Engineer: The target is a WxL domain-containing protein from Chloroflexota: MEKKEGTSWLCRYRLSKYSEDIEAYRGNEDEFHHLFKPYEVMEREGNVLLNIGIDEIWDLVTGASSDYFNNANAQIGVGDSSTAANASQTDLQAATNKTYKGMESGYPTSTAQKVTFKSSFGSSEANYAWNEWVVKQSSSAICLNRKAESLGTKSAGTWTLEVDITLS

The starting binder is a nanobody: QGQLVESGGGLVQPGGSLRLSCADAGDISRISYMAWYRQAPGKERELVARINSSGTINYADFVKGRFTISRDNAKSTLYLQMNSLKPEDTAMYYCARRDYGSPHAQYWGQGTRVTVSA

How does it sit?

Analyst: Every structure and binding outcome here is computed, not measured. Numbering is sequential along each chain, with no antibody scheme.

The binder's Arg50, in CDR2, forms a salt bridge with Glu56 on a target helix. Its Arg98, in CDR3, pairs with target Glu56 and loop residue Asp67. Binder Gln106 and framework residues Tyr37 and Arg45 hydrogen-bond to the backbone of the target's Ser139–Ser140 loop. This is our initial template, the running best against which each design is compared.

Engineer: Besides its salt bridges, binder Arg98 lies against target Ala64 and hydrogen-bonds to Ser65. Would you expect p.Arg98Glu to help engagement?

Analyst: No, it should hinder engagement. No reliable pose emerges, but a carboxylate would probably be repelled by the acids that arginine pairs with.

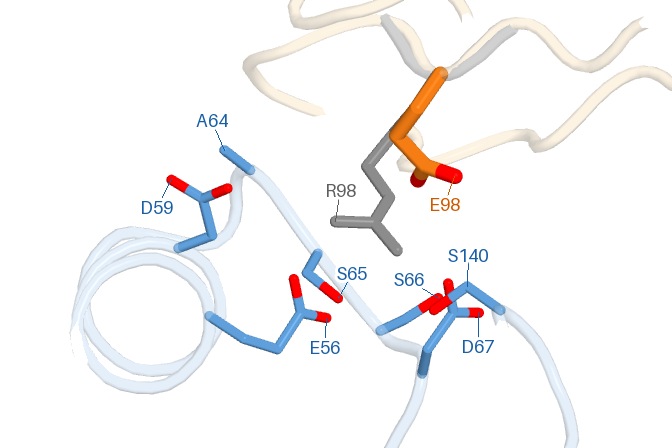
The p.Arg98Glu variant laid onto the template's pose, with the old side chain gray, the new one orange and target residues, including Glu56 and Asp67, blue. Throughout, dashed lines are the polar contacts of just the one model drawn; some don't hold up in repeat predictions, and the text doesn't count them.

Engineer: Would swapping the template for p.Arg98Lys, which keeps a positive charge by those acids, improve our hit?

Analyst: No, it is a predicted setback, with an uncertain pose. Charge alone seems insufficient: lysine lacks the broad guanidinium group that lets arginine bond in several directions.

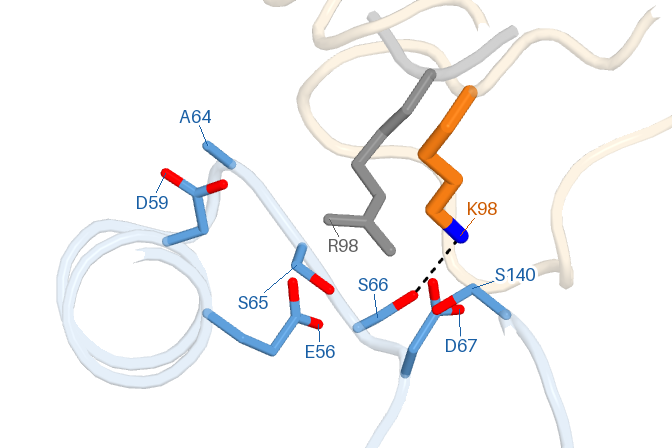
Mutation p.Arg98Lys, with target Glu56, Ser65 and Asp67.

Engineer: Binder Arg50 pairs with target Glu56. If the template acquires p.Arg50Leu, which way does binding move?

Analyst: Downward, most likely. The binder cannot be placed with confidence, but leucine presumably leaves the acidic helix short of a charged partner.

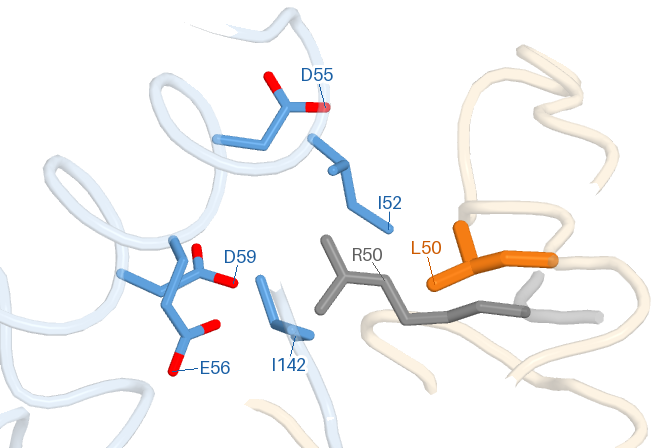
Mutation p.Arg50Leu, with target Ile52, Asp55 and Glu56.

Engineer: Binder Ser32, in CDR1, grazes target Ala64. Is the effect of p.Ser32Val on affinity positive, negative or null?

Analyst: Positive, by prediction, and this becomes the template. Valine rests against target Ala64, plausibly a better match for that methyl group than a hydroxyl is. Elsewhere, binder Arg50 gains a salt bridge to target Asp55, and binder Arg98 a hydrogen bond to target Ser140.

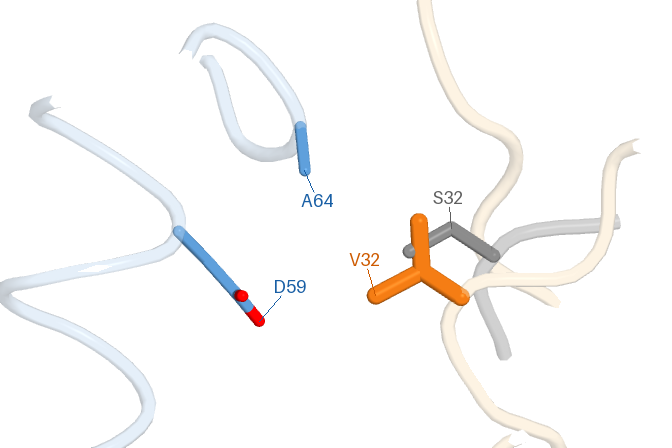
Mutation p.Ser32Val, with target Asp59 and Ala64.

Engineer: Binder Arg98 now pairs with target Glu56, Asp59 and Asp67 and hydrogen-bonds to Ser65 and Ser140. Would p.Arg98Leu bind more weakly or more strongly?

Analyst: Much more weakly, the prediction says, with no dependable pose. Leucine's side chain can make none of those bonds, which probably explains the loss.

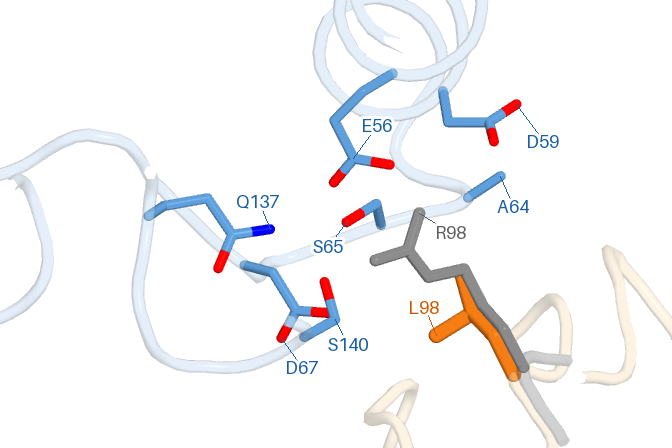
Mutation p.Arg98Leu, with target Glu56, Asp59 and Asp67.

Engineer: Binder Pro103, in CDR3, makes a backbone hydrogen bond to target Ser66. Would you expect p.Pro103Ala to help?

Analyst: No, predicted engagement seems unaffected, so proline stays. Alanine only brushes target Ser66, suggesting that neither the ring nor that bond contributes much.

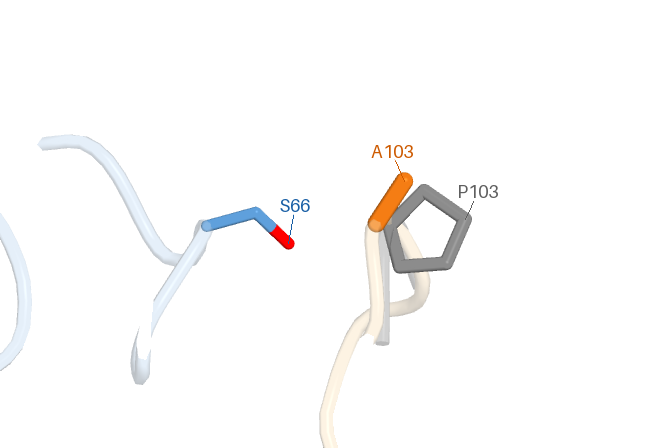
Mutation p.Pro103Ala, with target Ser66.

Engineer: Further along CDR3, Gln106 leans on target Ser140. Would switching to p.Gln106Lys improve our hit?

Analyst: No, a large setback is predicted. A neutral amide may suit this loop better than a longer, charged side chain, but without a trustworthy pose the cause is unclear.

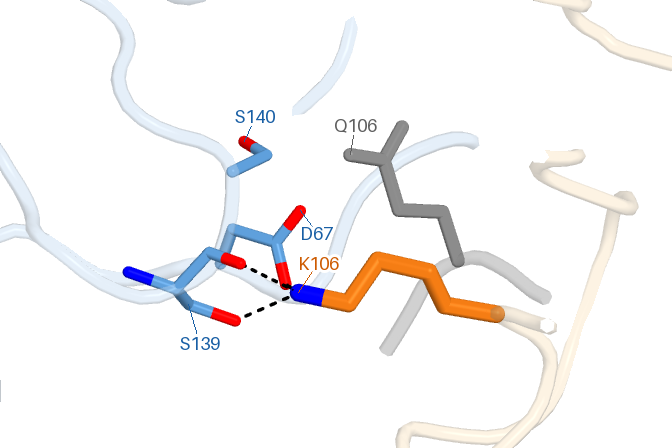
Mutation p.Gln106Lys, with target Asp67, Ser139 and Ser140.

Engineer: Binder Asn52, in CDR2, has no consistent contact, and binder Tyr100, in CDR3, rests on target Ala64. Where does binding move with p.Asn52Arg/p.Tyr100Trp?

Analyst: Upward, in the prediction, and both mutations enter the template. Arg52 lies along target Asp55 and forms a salt bridge with Asp59, while Trp100 covers target Thr62 and Ala64. Either the added charge or the larger ring could help; this design cannot separate them.

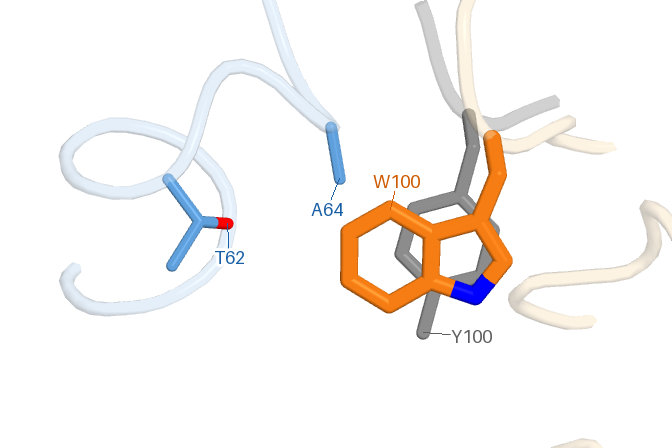
Mutation p.Tyr100Trp, with target Thr62 and Ala64.

Engineer: Binder Val32 sits against target Ala64, and Ala105, in CDR3, skims target Ser66 and Asp67. Is p.Val32Ala/p.Ala105Leu positive, negative or null for affinity?

Analyst: Strongly negative, as computed, and the pose is unresolved. Alanine may give up a nonpolar contact, or leucine may crowd the target loop, but neither can be singled out.

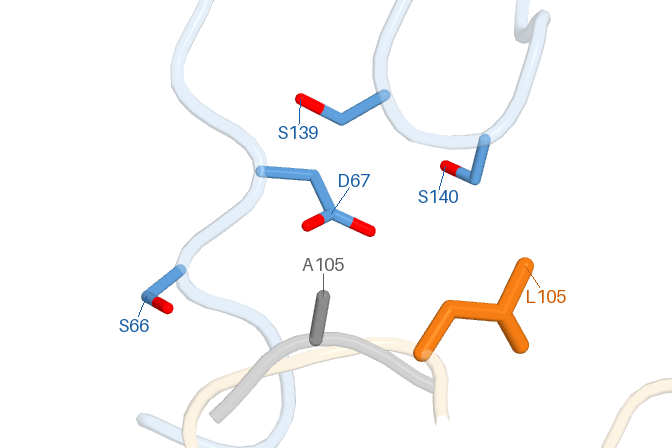
Mutation p.Ala105Leu, with target Ser66, Asp67 and Ser140.

Engineer: Binder Tyr59, in CDR2, has only glancing contact with target Ser88 and Thr90. Would p.Tyr59Met bind more weakly or more strongly?

Analyst: More strongly, by prediction, so Met59 joins the template. Methionine meets the same residues just as lightly, and the contacts do not explain the gain.

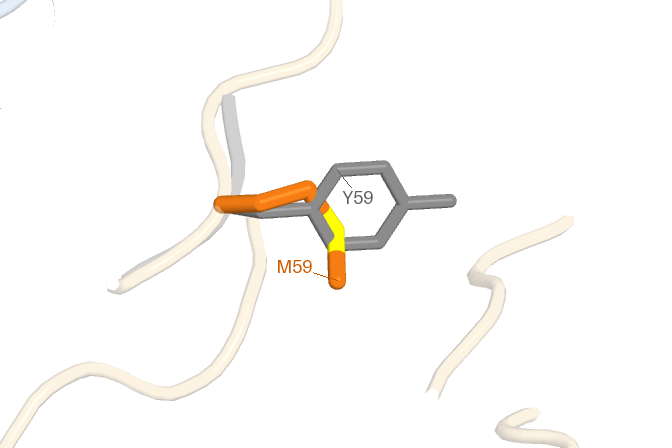
Mutation p.Tyr59Met, with no target residue near enough to draw.

Engineer: Binder Arg98 still ties target Glu56, Asp59 and Asp67 to the nearby serines. Would you expect p.Arg98Gln to help?

Analyst: No, it should hinder engagement. Glutamine hydrogen-bonds to the backbone of target Ala64 instead. Binder Val32 gains contact with that alanine, while binder Gln106 loses target Ser140. A neutral hydrogen bond apparently cannot replace the salt bridges.

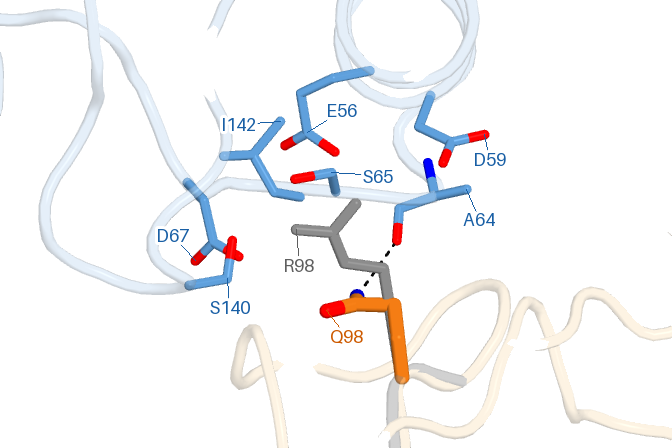
Mutation p.Arg98Gln, with target Glu56, Asp59, Ala64 and Asp67.

Engineer: Binder Arg50 now lies against target Ile52 and pairs with Asp55, while Gly101, in CDR3, grazes target Gly63. Would adopting p.Arg50Trp/p.Gly101Asn improve our hit?

Analyst: No, it is a major predicted setback, with no reliable placement. Tryptophan trades charge for bulk, and replacing glycine may restrict the loop's shape. Either could be responsible.

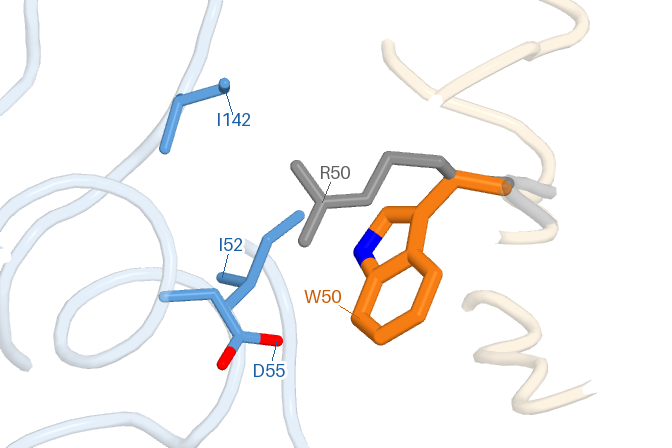
Mutation p.Arg50Trp, with the variant laid onto the template's pose beside target Ile52, Asp55 and Ile142.

Engineer: Binder Pro103 now sits at the edge of target Gly63, Ser65 and Ser66. Which way would p.Pro103His move binding?

Analyst: Probably nowhere; the prediction stays flat and the template is unchanged. Histidine makes a backbone hydrogen bond to target Ser66. As with alanine, the side chain seems to matter little.

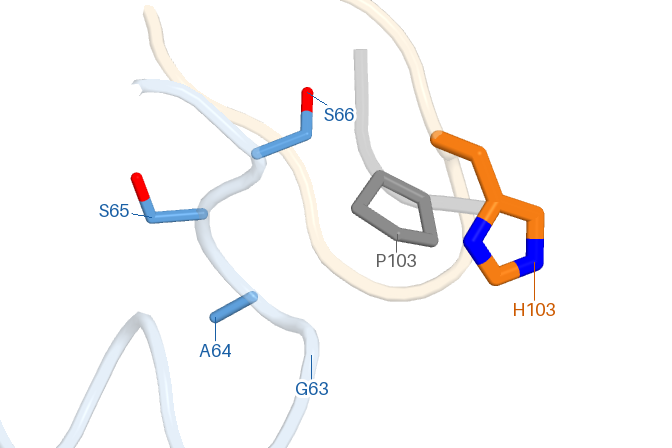
Mutation p.Pro103His, with target Gly63, Ser65 and Ser66.

Engineer: Binder Arg52 runs along target Asp55 and pairs with Asp59. Is the effect of p.Arg52Tyr positive, negative or null?

Analyst: Negative, by a large predicted margin. Tyrosine offers target Asp59 only a hydrogen bond. Binder Arg50 switches from target Asp55 to Glu56, and binder Arg98 loses its bridges to target Glu56 and Asp59, although binder Val32 gains contact with target Ala64. The neutral ring appears to unsettle the surrounding charge network.

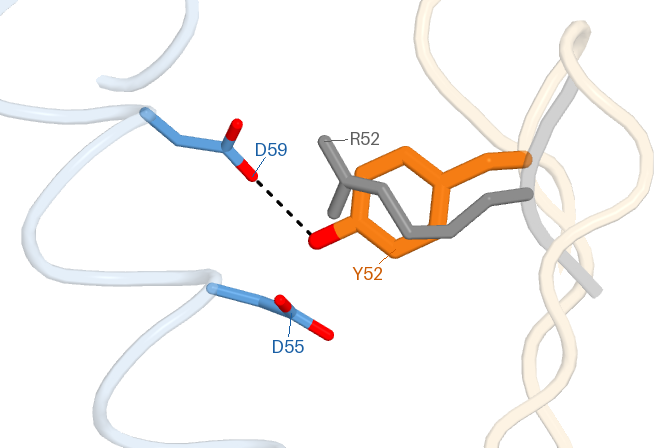
Mutation p.Arg52Tyr, with target Asp55 and Asp59.

Engineer: In this template, binder Arg98 pairs with target Glu56 and Asp67 and shares target Asp59 with binder Arg52. Would p.Arg98Leu be weaker or stronger in this setting?

Analyst: Far weaker, as modelled. Leucine settles against target Ala64 and Ser65 without polar bonds. The extra arginine in CDR2 apparently cannot cover for the loss.

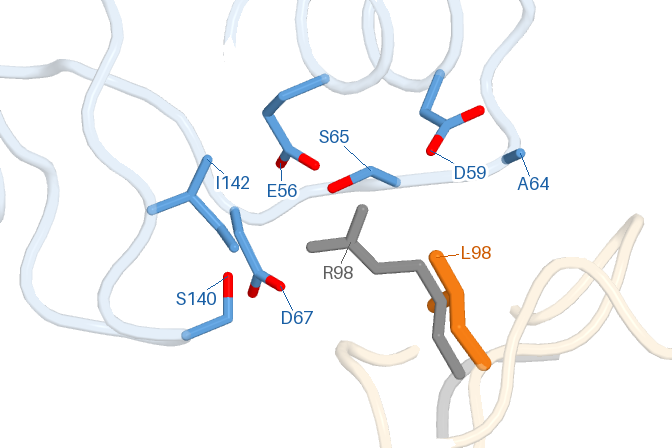
Mutation p.Arg98Leu, with target Asp59, Ala64, Ser65 and Asp67.

Engineer: Binder Trp100 rests on target Ala64. Would you expect p.Trp100Tyr, restoring the starting residue, to help?

Analyst: No, computed engagement is about the same, and tryptophan stays. Tyrosine holds no persistent contact, so the larger ring probably adds little to the earlier paired gain.

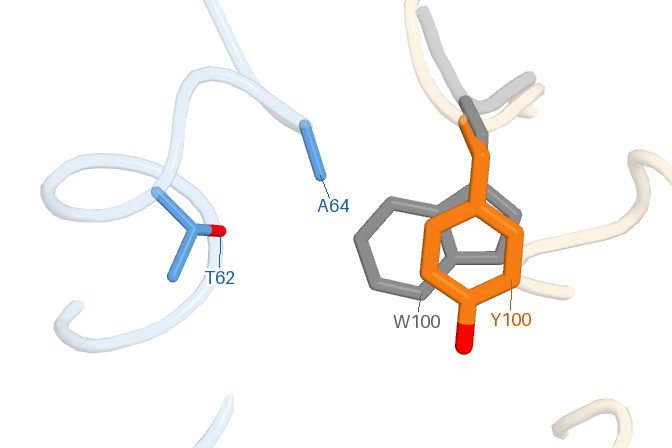
Mutation p.Trp100Tyr, with target Thr62 and Ala64.

Engineer: Would p.Arg52Asn, restoring the starting residue where the binder's arginine meets target Asp55 and Asp59, improve our hit?

Analyst: No, a setback is predicted. Asparagine makes no lasting contact, which points to Arg52 as the main source of the paired gain. Tyrosine costs more here, so it probably does harm beyond removing the charge.

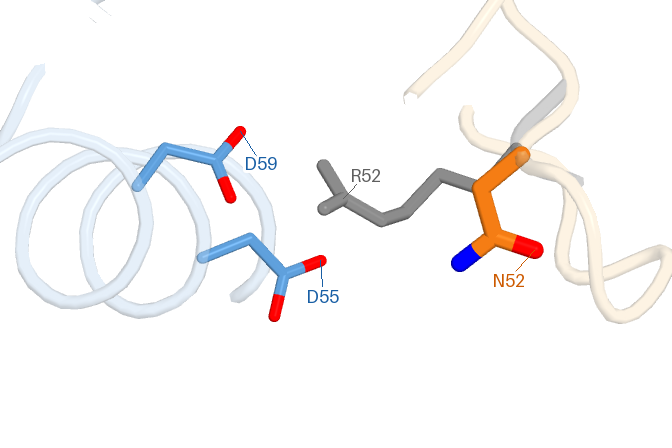
Mutation p.Arg52Asn, with target Asp55 and Asp59.

Engineer: Which design ranks best overall?

Analyst: The one carrying p.Ser32Val/p.Asn52Arg/p.Tyr59Met/p.Tyr100Trp: QGQLVESGGGLVQPGGSLRLSCADAGDISRIVYMAWYRQAPGKERELVARIRSSGTINMADFVKGRFTISRDNAKSTLYLQMNSLKPEDTAMYYCARRDWGSPHAQYWGQGTRVTVSA

It is predicted to bind far better than the start, and its interface is modelled with confidence.

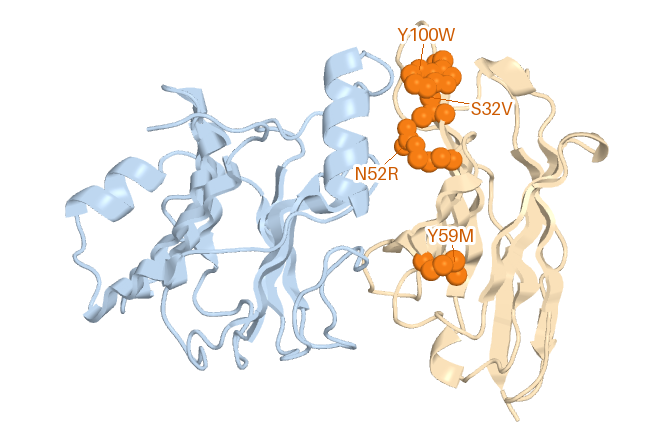
The whole final complex, with the target pale blue, the binder pale orange and side chains that differ from the start as orange spheres.

Engineer: What does this target want from a binder?

Analyst: The predictions favor arginines facing its acidic patch. Binder Arg98 reaches target Glu56, Asp59 and Asp67, binder Arg52 pairs with target Asp59, and binder Arg50 with target Asp55.

Around them, the favored binder residues are a small, nonpolar valine at 32, near target Ala64, and a neutral glutamine at 106, against target Ser140. Methionine is preferred at binder position 59, for unclear reasons. Binder position 100 accepts tyrosine or tryptophan, and 103 accepts proline, alanine or histidine.

The predictions argue against lysine at 106 and against the pairs p.Val32Ala/p.Ala105Leu and p.Arg50Trp/p.Gly101Asn. Above all, they favor keeping those arginines: every replacement tried fares worse, even lysine at 98.